The target was an SF4 helicase domain-containing protein from Clavispora lusitaniae, possibly a single domain of it.

Target sequence: MLLHLSPADGIIPCLLEVFAIIQADYTSGERIVYFNNTTSGALLRAMAESDRAWVEDEKVLKSFEYERVSDLFELAEKLRQGADLVIIERLDRIARESGPESYNRQNEAVAEIMNLLPDDAVFIDDWAYLEEYYSFDE

The starting design was a 66-residue minibinder: MTLEEMLKKLKQGPSEEEAEKIYKELFDWIDDPPDESQESILLVGEIKKLIRKLRKQFRREEKRKQ

Backbone model:
């Protein structure tokens, strides 16, 4: 499963959709990692607002991680650690914040990230680049 | 107030008013989180669970009085 969700109507609806996926398929304590380059504030608000039982389940929460990454190279490094589900918020922003050196290597870095993903991954952004070069479910 | 302090107060058997005040403080904490540790994620989940249980208790007590 590889999903591309649009946050055009806000990030919280996307997170609630991800939380539904976690409730359906990941309540056994599988490793889940959420990545962005800003803060956990939206994630925590979605957790507080959600009716999903997993959000209160210590077994599931112990295997749920938030990771802040500064650039595409740090993201790739963290992805090599492995996970069962990966959520990446605003890959376009992570790519842009990587600076001038990443422009020459951006396509290579994104390709490496796509190759490092587990079978189940979700991107939350409106980055047309991803739709041009990669195939998403739904 | 820290997430640990919120949890401690909720475990002490608060009144409905006290519990709802702590719930509001949780959202204030979330709007500008001072730390982003795994412990904070676990504590938010635990606080949410305890508030839900307390609300059920308050509802049950209110029905008994009617």
């Amino acid at each position: 499963m590889l999903l591309h969700l649009s946050p055009a109507d806000g990030i919280i609806p996307c997170l609630l959709e991800v939380f539904a996926i976690i409730q359906a398929d990941y309540t056994s304590g599988e490793r889940i990692v959420y990545f962005n380059n800003t803060t956990s504030g939206a994630l925590l608000r979605a957790m507080a607002e959600s009716d999903r039982a997993w959000v209160e389940d210590e077994k599931v929460l112990k295997s749920f991680e938030y990771e802040r990454v500064s650039d595409l190279f740090e993201l790739a490094e963290k992805l090599r650690q492995g996970a069962d589900l990966v959520i990446i918020e605003r890959l376009d922003r992570i790519a842009r914040e990587s600076g001038p050196e990443s422009y020459n290597r951006q396509n290579e870095a994104v390709a490496e990230i796509m190759n490092l993903l587990p079978d189940d991954a979700v991107f939350i952004d409106d980055w047309a680049y991803l739709e041009e070069y990669y195939s998403f479910d739904e | 107030m820290t997430l640990e302090e919120m949890l401690k107060k909720l475990k002490q058997g608060p009144s409905e008013e006290e519990a709802e005040k702590i719930y509001k403080e949780l959202f204030d904490w979330i709007d500008d989180p001072p730390d982003e540790s795994q412990e904070s994620i676990l504590l938010v989940g635990e606080i949410k669970k305890l508030i839900r249980k307390l609300r059920k208790q308050f509802r049950r007590e209110e029905k008994r009085k009617q």

The site ran along the target's helical residues from L43 to E49 and from V55 to K62, taking in nearby loops and the strand from F64 to Y66. All structures and binding changes described here were a computer model's predictions, not laboratory observations. Each round applied one or more swaps to the reference, the best design up to that point.

## Round 1: E25M + E36I + E46L

The binder's loop residue E36 lay against target T39, S40 and Y66, hydrogen-bonding to S40 and forming a salt bridge with R68. Its helical E25 and E46 had no lasting contacts. The variant came out far ahead in the prediction and became the reference.

I36 kept only the packing on target Y66, L46 reached E58, and M25 made no steady contact. Nonpolar packing may have suited this surface better than acidic side chains, which are costly to bury, but no single swap could be credited.

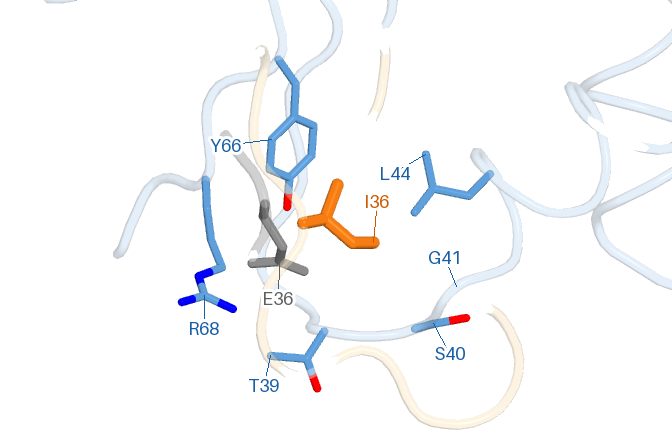
E36I near target T39, S40, Y66 and R68, with the old side chain gray, the new one orange and target residues blue. The close-ups each come from a single predicted structure, whose polar contacts are dashed; the text goes by what most predictions agree on, which may be fewer bonds.

## Round 2: V44A

V44, in the binder's third helix, only grazed target L44 and A48. With alanine there, the design was predicted to bind far worse.

No reliable binding arrangement emerged. The valine's light contacts hardly explained this, though its bulk may have filled a gap or supported the binder's fold.

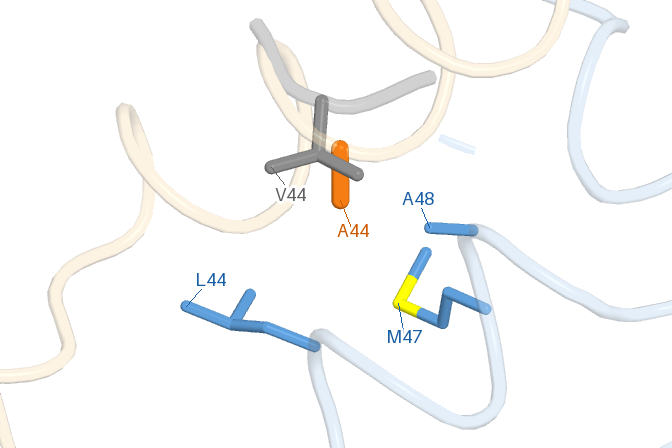
V44A beside target L44, M47 and A48.

## Round 3: D31P

D31, in the binder's second helix, formed a salt bridge with target R45. The proline variant was a poorer predicted binder.

P31 merely brushed R45, and binder L46 left target E58, although new packing appeared on target L44 and M47. Losing the charge pair probably mattered, and proline, which lacks a backbone NH, may also have disturbed the helix.

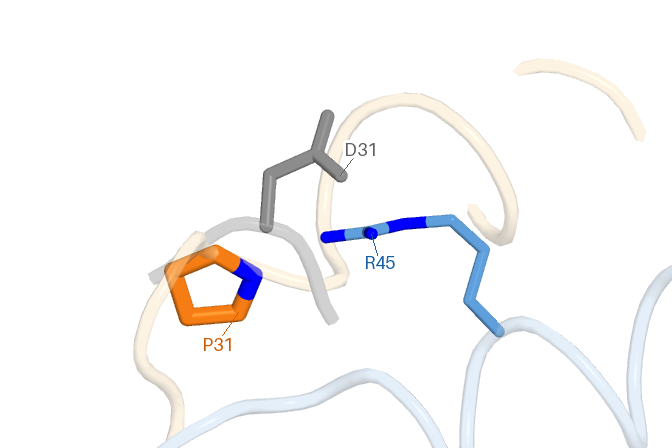
D31P beside target R45.

## Round 4: I36L + I41L + K49E

Binder I36 rested on target Y66, and K49 on E56. I41, in the third helix, sat among target L43, L44, M47, F64 and Y66. This combination fell far behind in the prediction.

The model could not place it with confidence. Leucine branches farther from the backbone than isoleucine and may have fitted poorly, while E49 could have repelled target E56. These effects could not be separated.

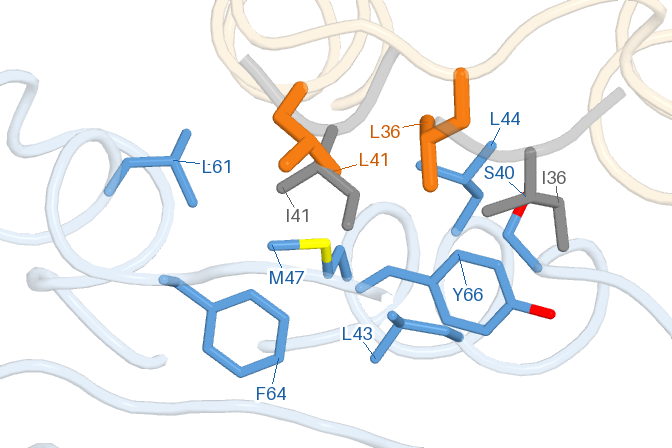
I41L and I36L near target L43, L44, M47, F64 and Y66.

## Round 5: F27Y + G45I

Binder F27, in the second helix, packed against target A48, while G45, in the third, skimmed V55, E56 and L61. The pair was predicted to bind worse.

Y27 moved onto target R45 and E49, and I45 reached M47, V55 and L61. However, the binder's I41, L46 and K48 lost their packing on target F64, E58 and V55, respectively. Bulk in place of glycine may have shifted the helix, though the tyrosine could also have contributed.

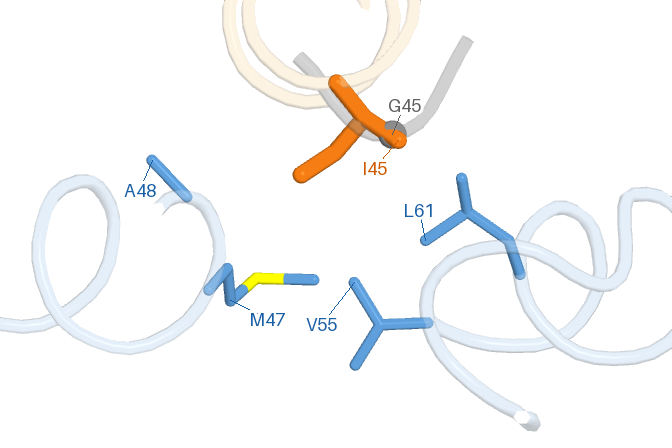
G45I facing target M47, A48, V55 and L61.

## Round 6: I36T + K48R

Binder I36 lay on target Y66. K48, in the third helix, hydrogen-bonded to the backbone of target A48 and S50 and packed against A48, V55 and E56. The variant came out behind in the prediction.

T36 had no steady partner. R48 bonded to the backbone of target M47 and S50 and gained a salt bridge with E56, while binder R52 stopped packing on E56. Threonine may have been too small and polar for the aromatic ring, and arginine may have crowded its neighbor.

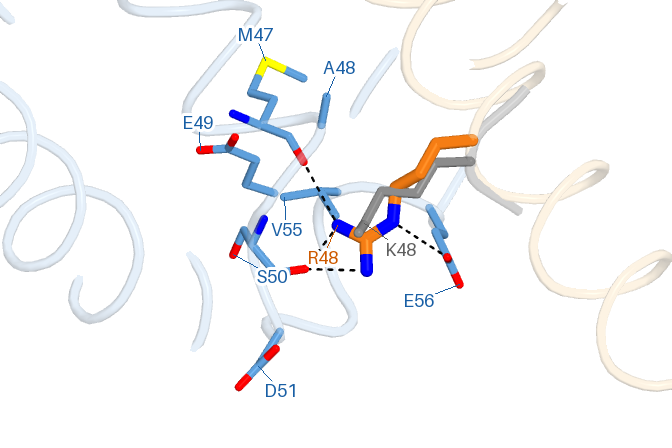
K48R near target M47, A48, S50, V55 and E56.

## Round 7: Y23R + L46M

Y23, in the binder's second helix, lightly touched target A48, and L46, in the third, leaned on E58. The result was a better predicted binder, and both swaps entered the reference.

R23 had no lasting contact, whereas M46 spanned target E56 and E58. Binder P33 and V44 also settled against target G41 and L44, respectively. Flexible methionine may have lain more easily along the glutamates' carbon chains, but arginine might also have helped by adding positive charge opposite an acidic target.

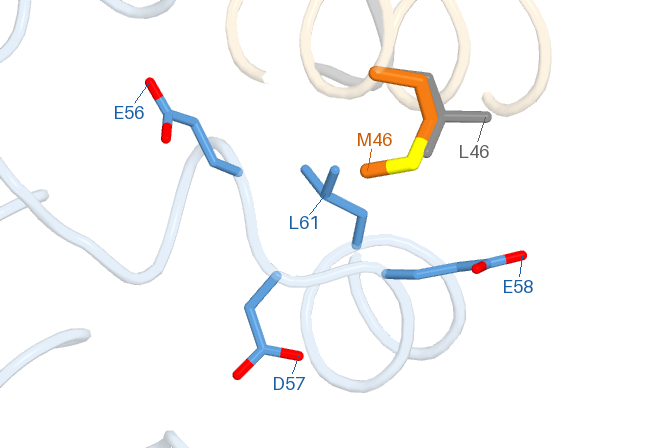
L46M near target E56, D57, E58 and L61.

## Round 8: L42W + K49N

In the binder's third helix, L42 contacted target E58, L61 and K62, and K49 lay against E56. The prediction put this variant behind the reference.

W42 touched only L61. N49 kept the packing on E56 and hydrogen-bonded to its backbone. Binder K48 gained a salt bridge with E56, but R52 lost its packing there. Tryptophan may have been too bulky, or removing a positive charge beside the glutamate may have been costly.

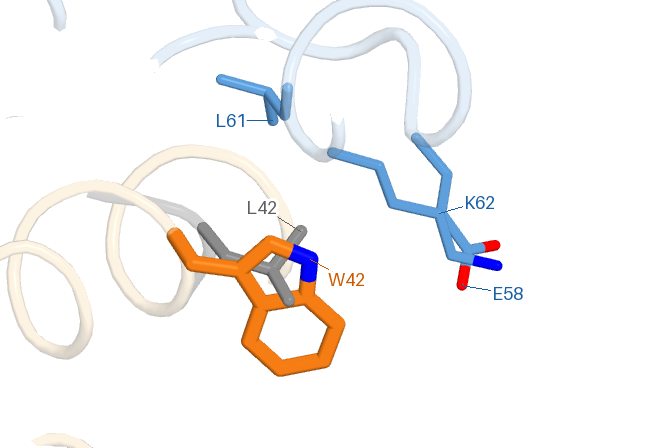
L42W beside target E58, L61 and K62.

## Round 9: F27I + K48R

Binder F27 covered target R45 and A48, while K48 held the backbone of target A48 and S50 and packed on A48, V55 and E56. Together, the swaps were predicted to worsen binding.

I27 made no steady contact, perhaps lacking the ring's reach. R48 added a backbone hydrogen bond to target M47 and a salt bridge with E56, but binder R52 again lost its packing on E56. As in round 6, arginine's new bonds brought no net predicted gain, although it was not tested alone.

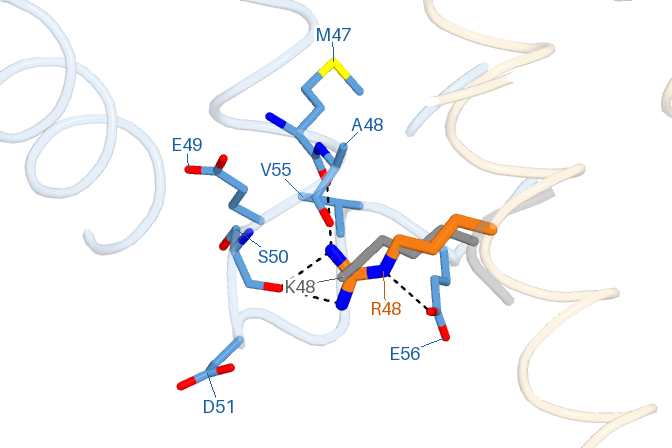
K48R among target M47, A48, S50, V55 and E56.

## Round 10: P33L

The binder's loop residue P33 rested against target G41. Leucine left predicted binding about level, and the reference stayed.

L33 just grazed target T39, and binder I41 lost contact with target L44. Neither lost contact appeared essential.

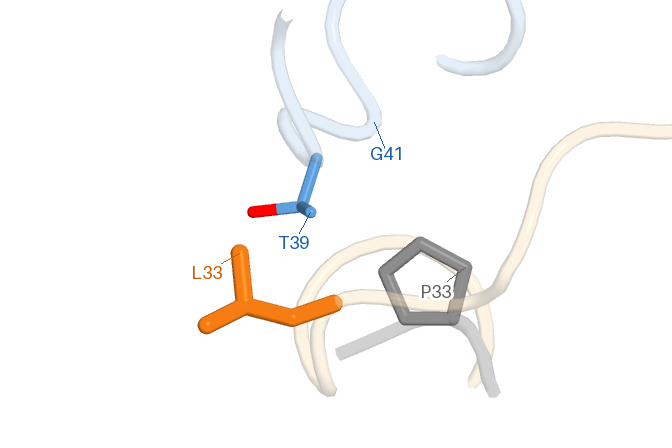
P33L near target T39 and G41.

## Round 11: I41V

Binder I41 packed against target L44, M47, F64 and Y66. The valine variant came out ahead in the prediction and became the reference.

V41 touched only M47 and F64, and binder P33 left target G41, so extra contacts could not explain the gain. Valine keeps isoleucine's branch next to the backbone but is one carbon smaller, and it may have seated more easily in this hydrophobic patch.

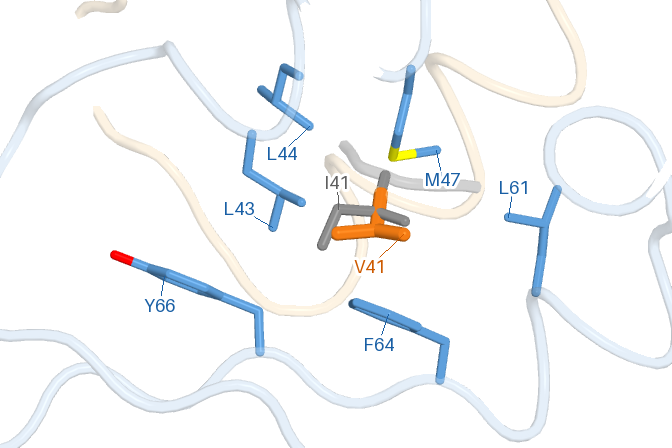
I41V facing target L43, L44, M47, L61, F64 and Y66.

## Round 12: K21Q

K21, in the binder's second helix, had no steady partner on the target. Predicted binding was essentially unchanged, and the swap was not kept.

Q21 also stayed clear of the target, which probably made the lost charge unimportant.

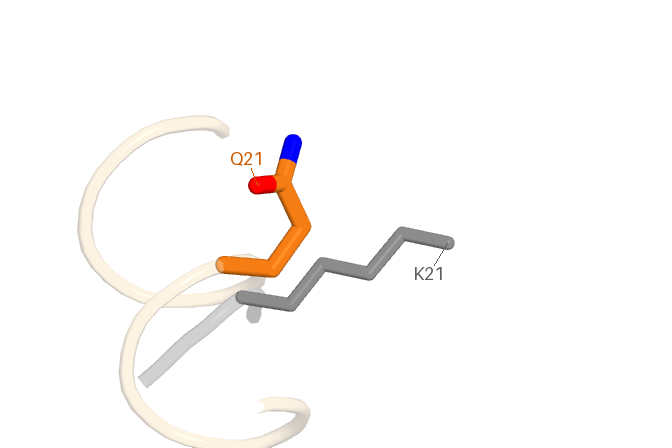
K21Q, with no target residue close enough to draw.

## Round 13: L26W + E39K + L42F

Binder L42 touched target L61, while L26 in the second helix and E39 in the third had no lasting target contacts. The variant was a much poorer predicted binder.

It yielded no dependable complex. Larger rings might have crowded the fold or interface, and the charge reversal might have upset interactions within the binder, but this round could not distinguish these causes.

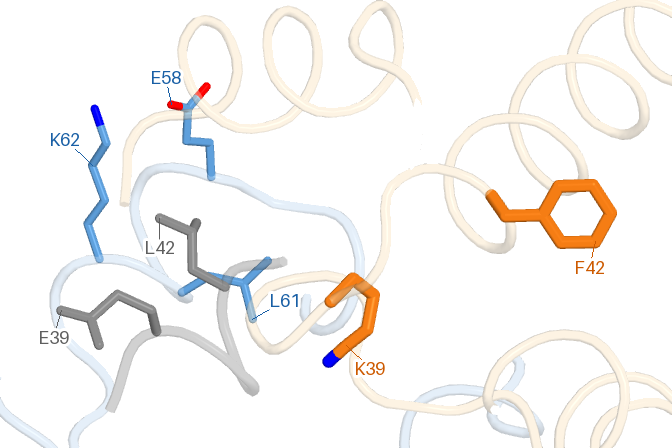
L42F and E39K near target E58, L61 and K62, with the variant overlaid on the earlier design's pose.

## Round 14: L42F

Here only binder L42, resting on target L61, was changed. The variant roughly tied with the reference in the prediction and was not adopted.

F42 reached target E58, L61 and K62, while binder Q38 lost its hydrogen bond to the backbone of target Y66, perhaps an even trade. Phenylalanine alone therefore did not account for round 13.

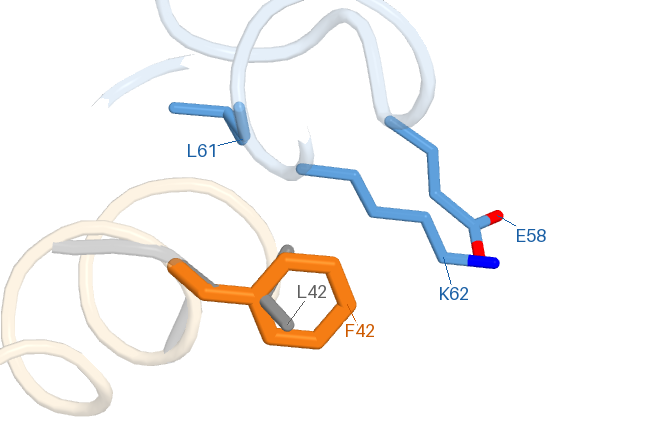
L42F beside target E58, L61 and K62.

## Round 15: D35E

The binder's loop residue D35 made no steady target contact. Lengthening it had little effect on predicted binding, so the reference stood.

E35 kept the same charge and likewise found no partner, which probably explained the tie.

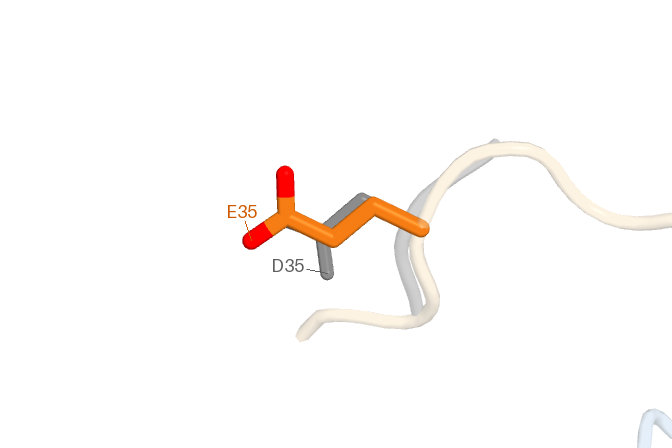
D35E, with no target residue near enough to show.

## Round 16: L26W + L42F + Q66N

Binder L42 again started on target L61, while L26 and the terminal Q66 had no lasting target contacts. This design was predicted to bind far worse.

The model found no trustworthy placement. Since L42F alone was tolerated and Q66N was a mild change at the chain's end, suspicion fell on L26W, shared with round 13. Tryptophan may have disrupted the binder's helix packing, although it was never tried alone.

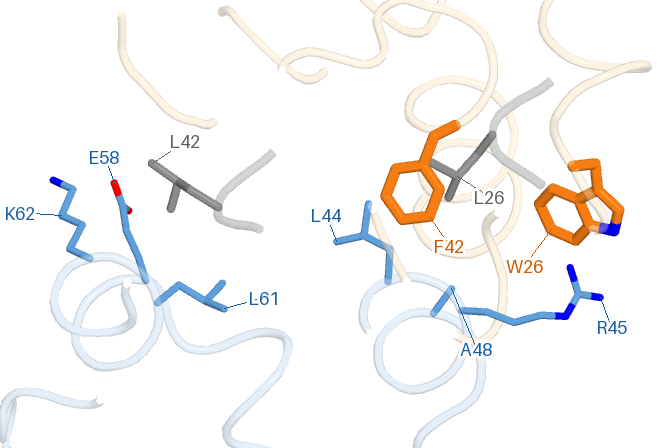
L42F and L26W near target L44, R45, A48, E58, L61 and K62, with the variant overlaid on the earlier design's pose.

## What the target asked of a binder

The best design came from round 11: MTLEEMLKKLKQGPSEEEAEKIRKMLFDWIDDPPDISQESVLLVGMIKKLIRKLRKQFRREEKRKQ

It carried Y23R + E25M + E36I + I41V + E46M, had a confidently modelled interface, and was a far better predicted binder than the start.

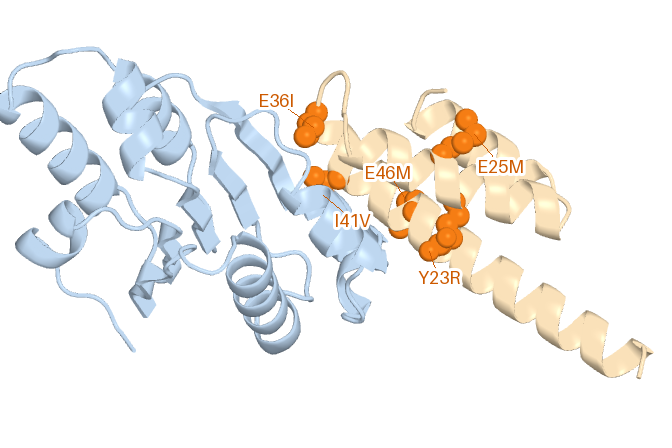
The final complex, with the target pale blue, the binder pale orange and side chains that differ from the start as orange spheres.

The predictions favored a nonpolar center of modest side chains: binder V41 on target M47 and F64, V44 on L44, I36 on L44 and Y66, and L42 (or phenylalanine) on L61. Binder F27 and I30 covered the target helix around R45, and flexible M46 lay along E58.

Polar groups completed the favored interface. Binder D31 paired with target R45, Q38 bonded to the backbone of F64 and Y66, and K48 to that of A48 and S50. The positively charged K49 and R52 met target E56. Binder positions 21, 33 and 35 tolerated the swaps tried.

The clearest things to avoid were alanine at binder position 44 and proline at 31. On evidence from combined swaps only, the predictions also disfavored tryptophan at 26 or 42, bulk at 45, arginine at 48, and replacing F27, I36 or K49. Fit appeared to matter more than added contacts.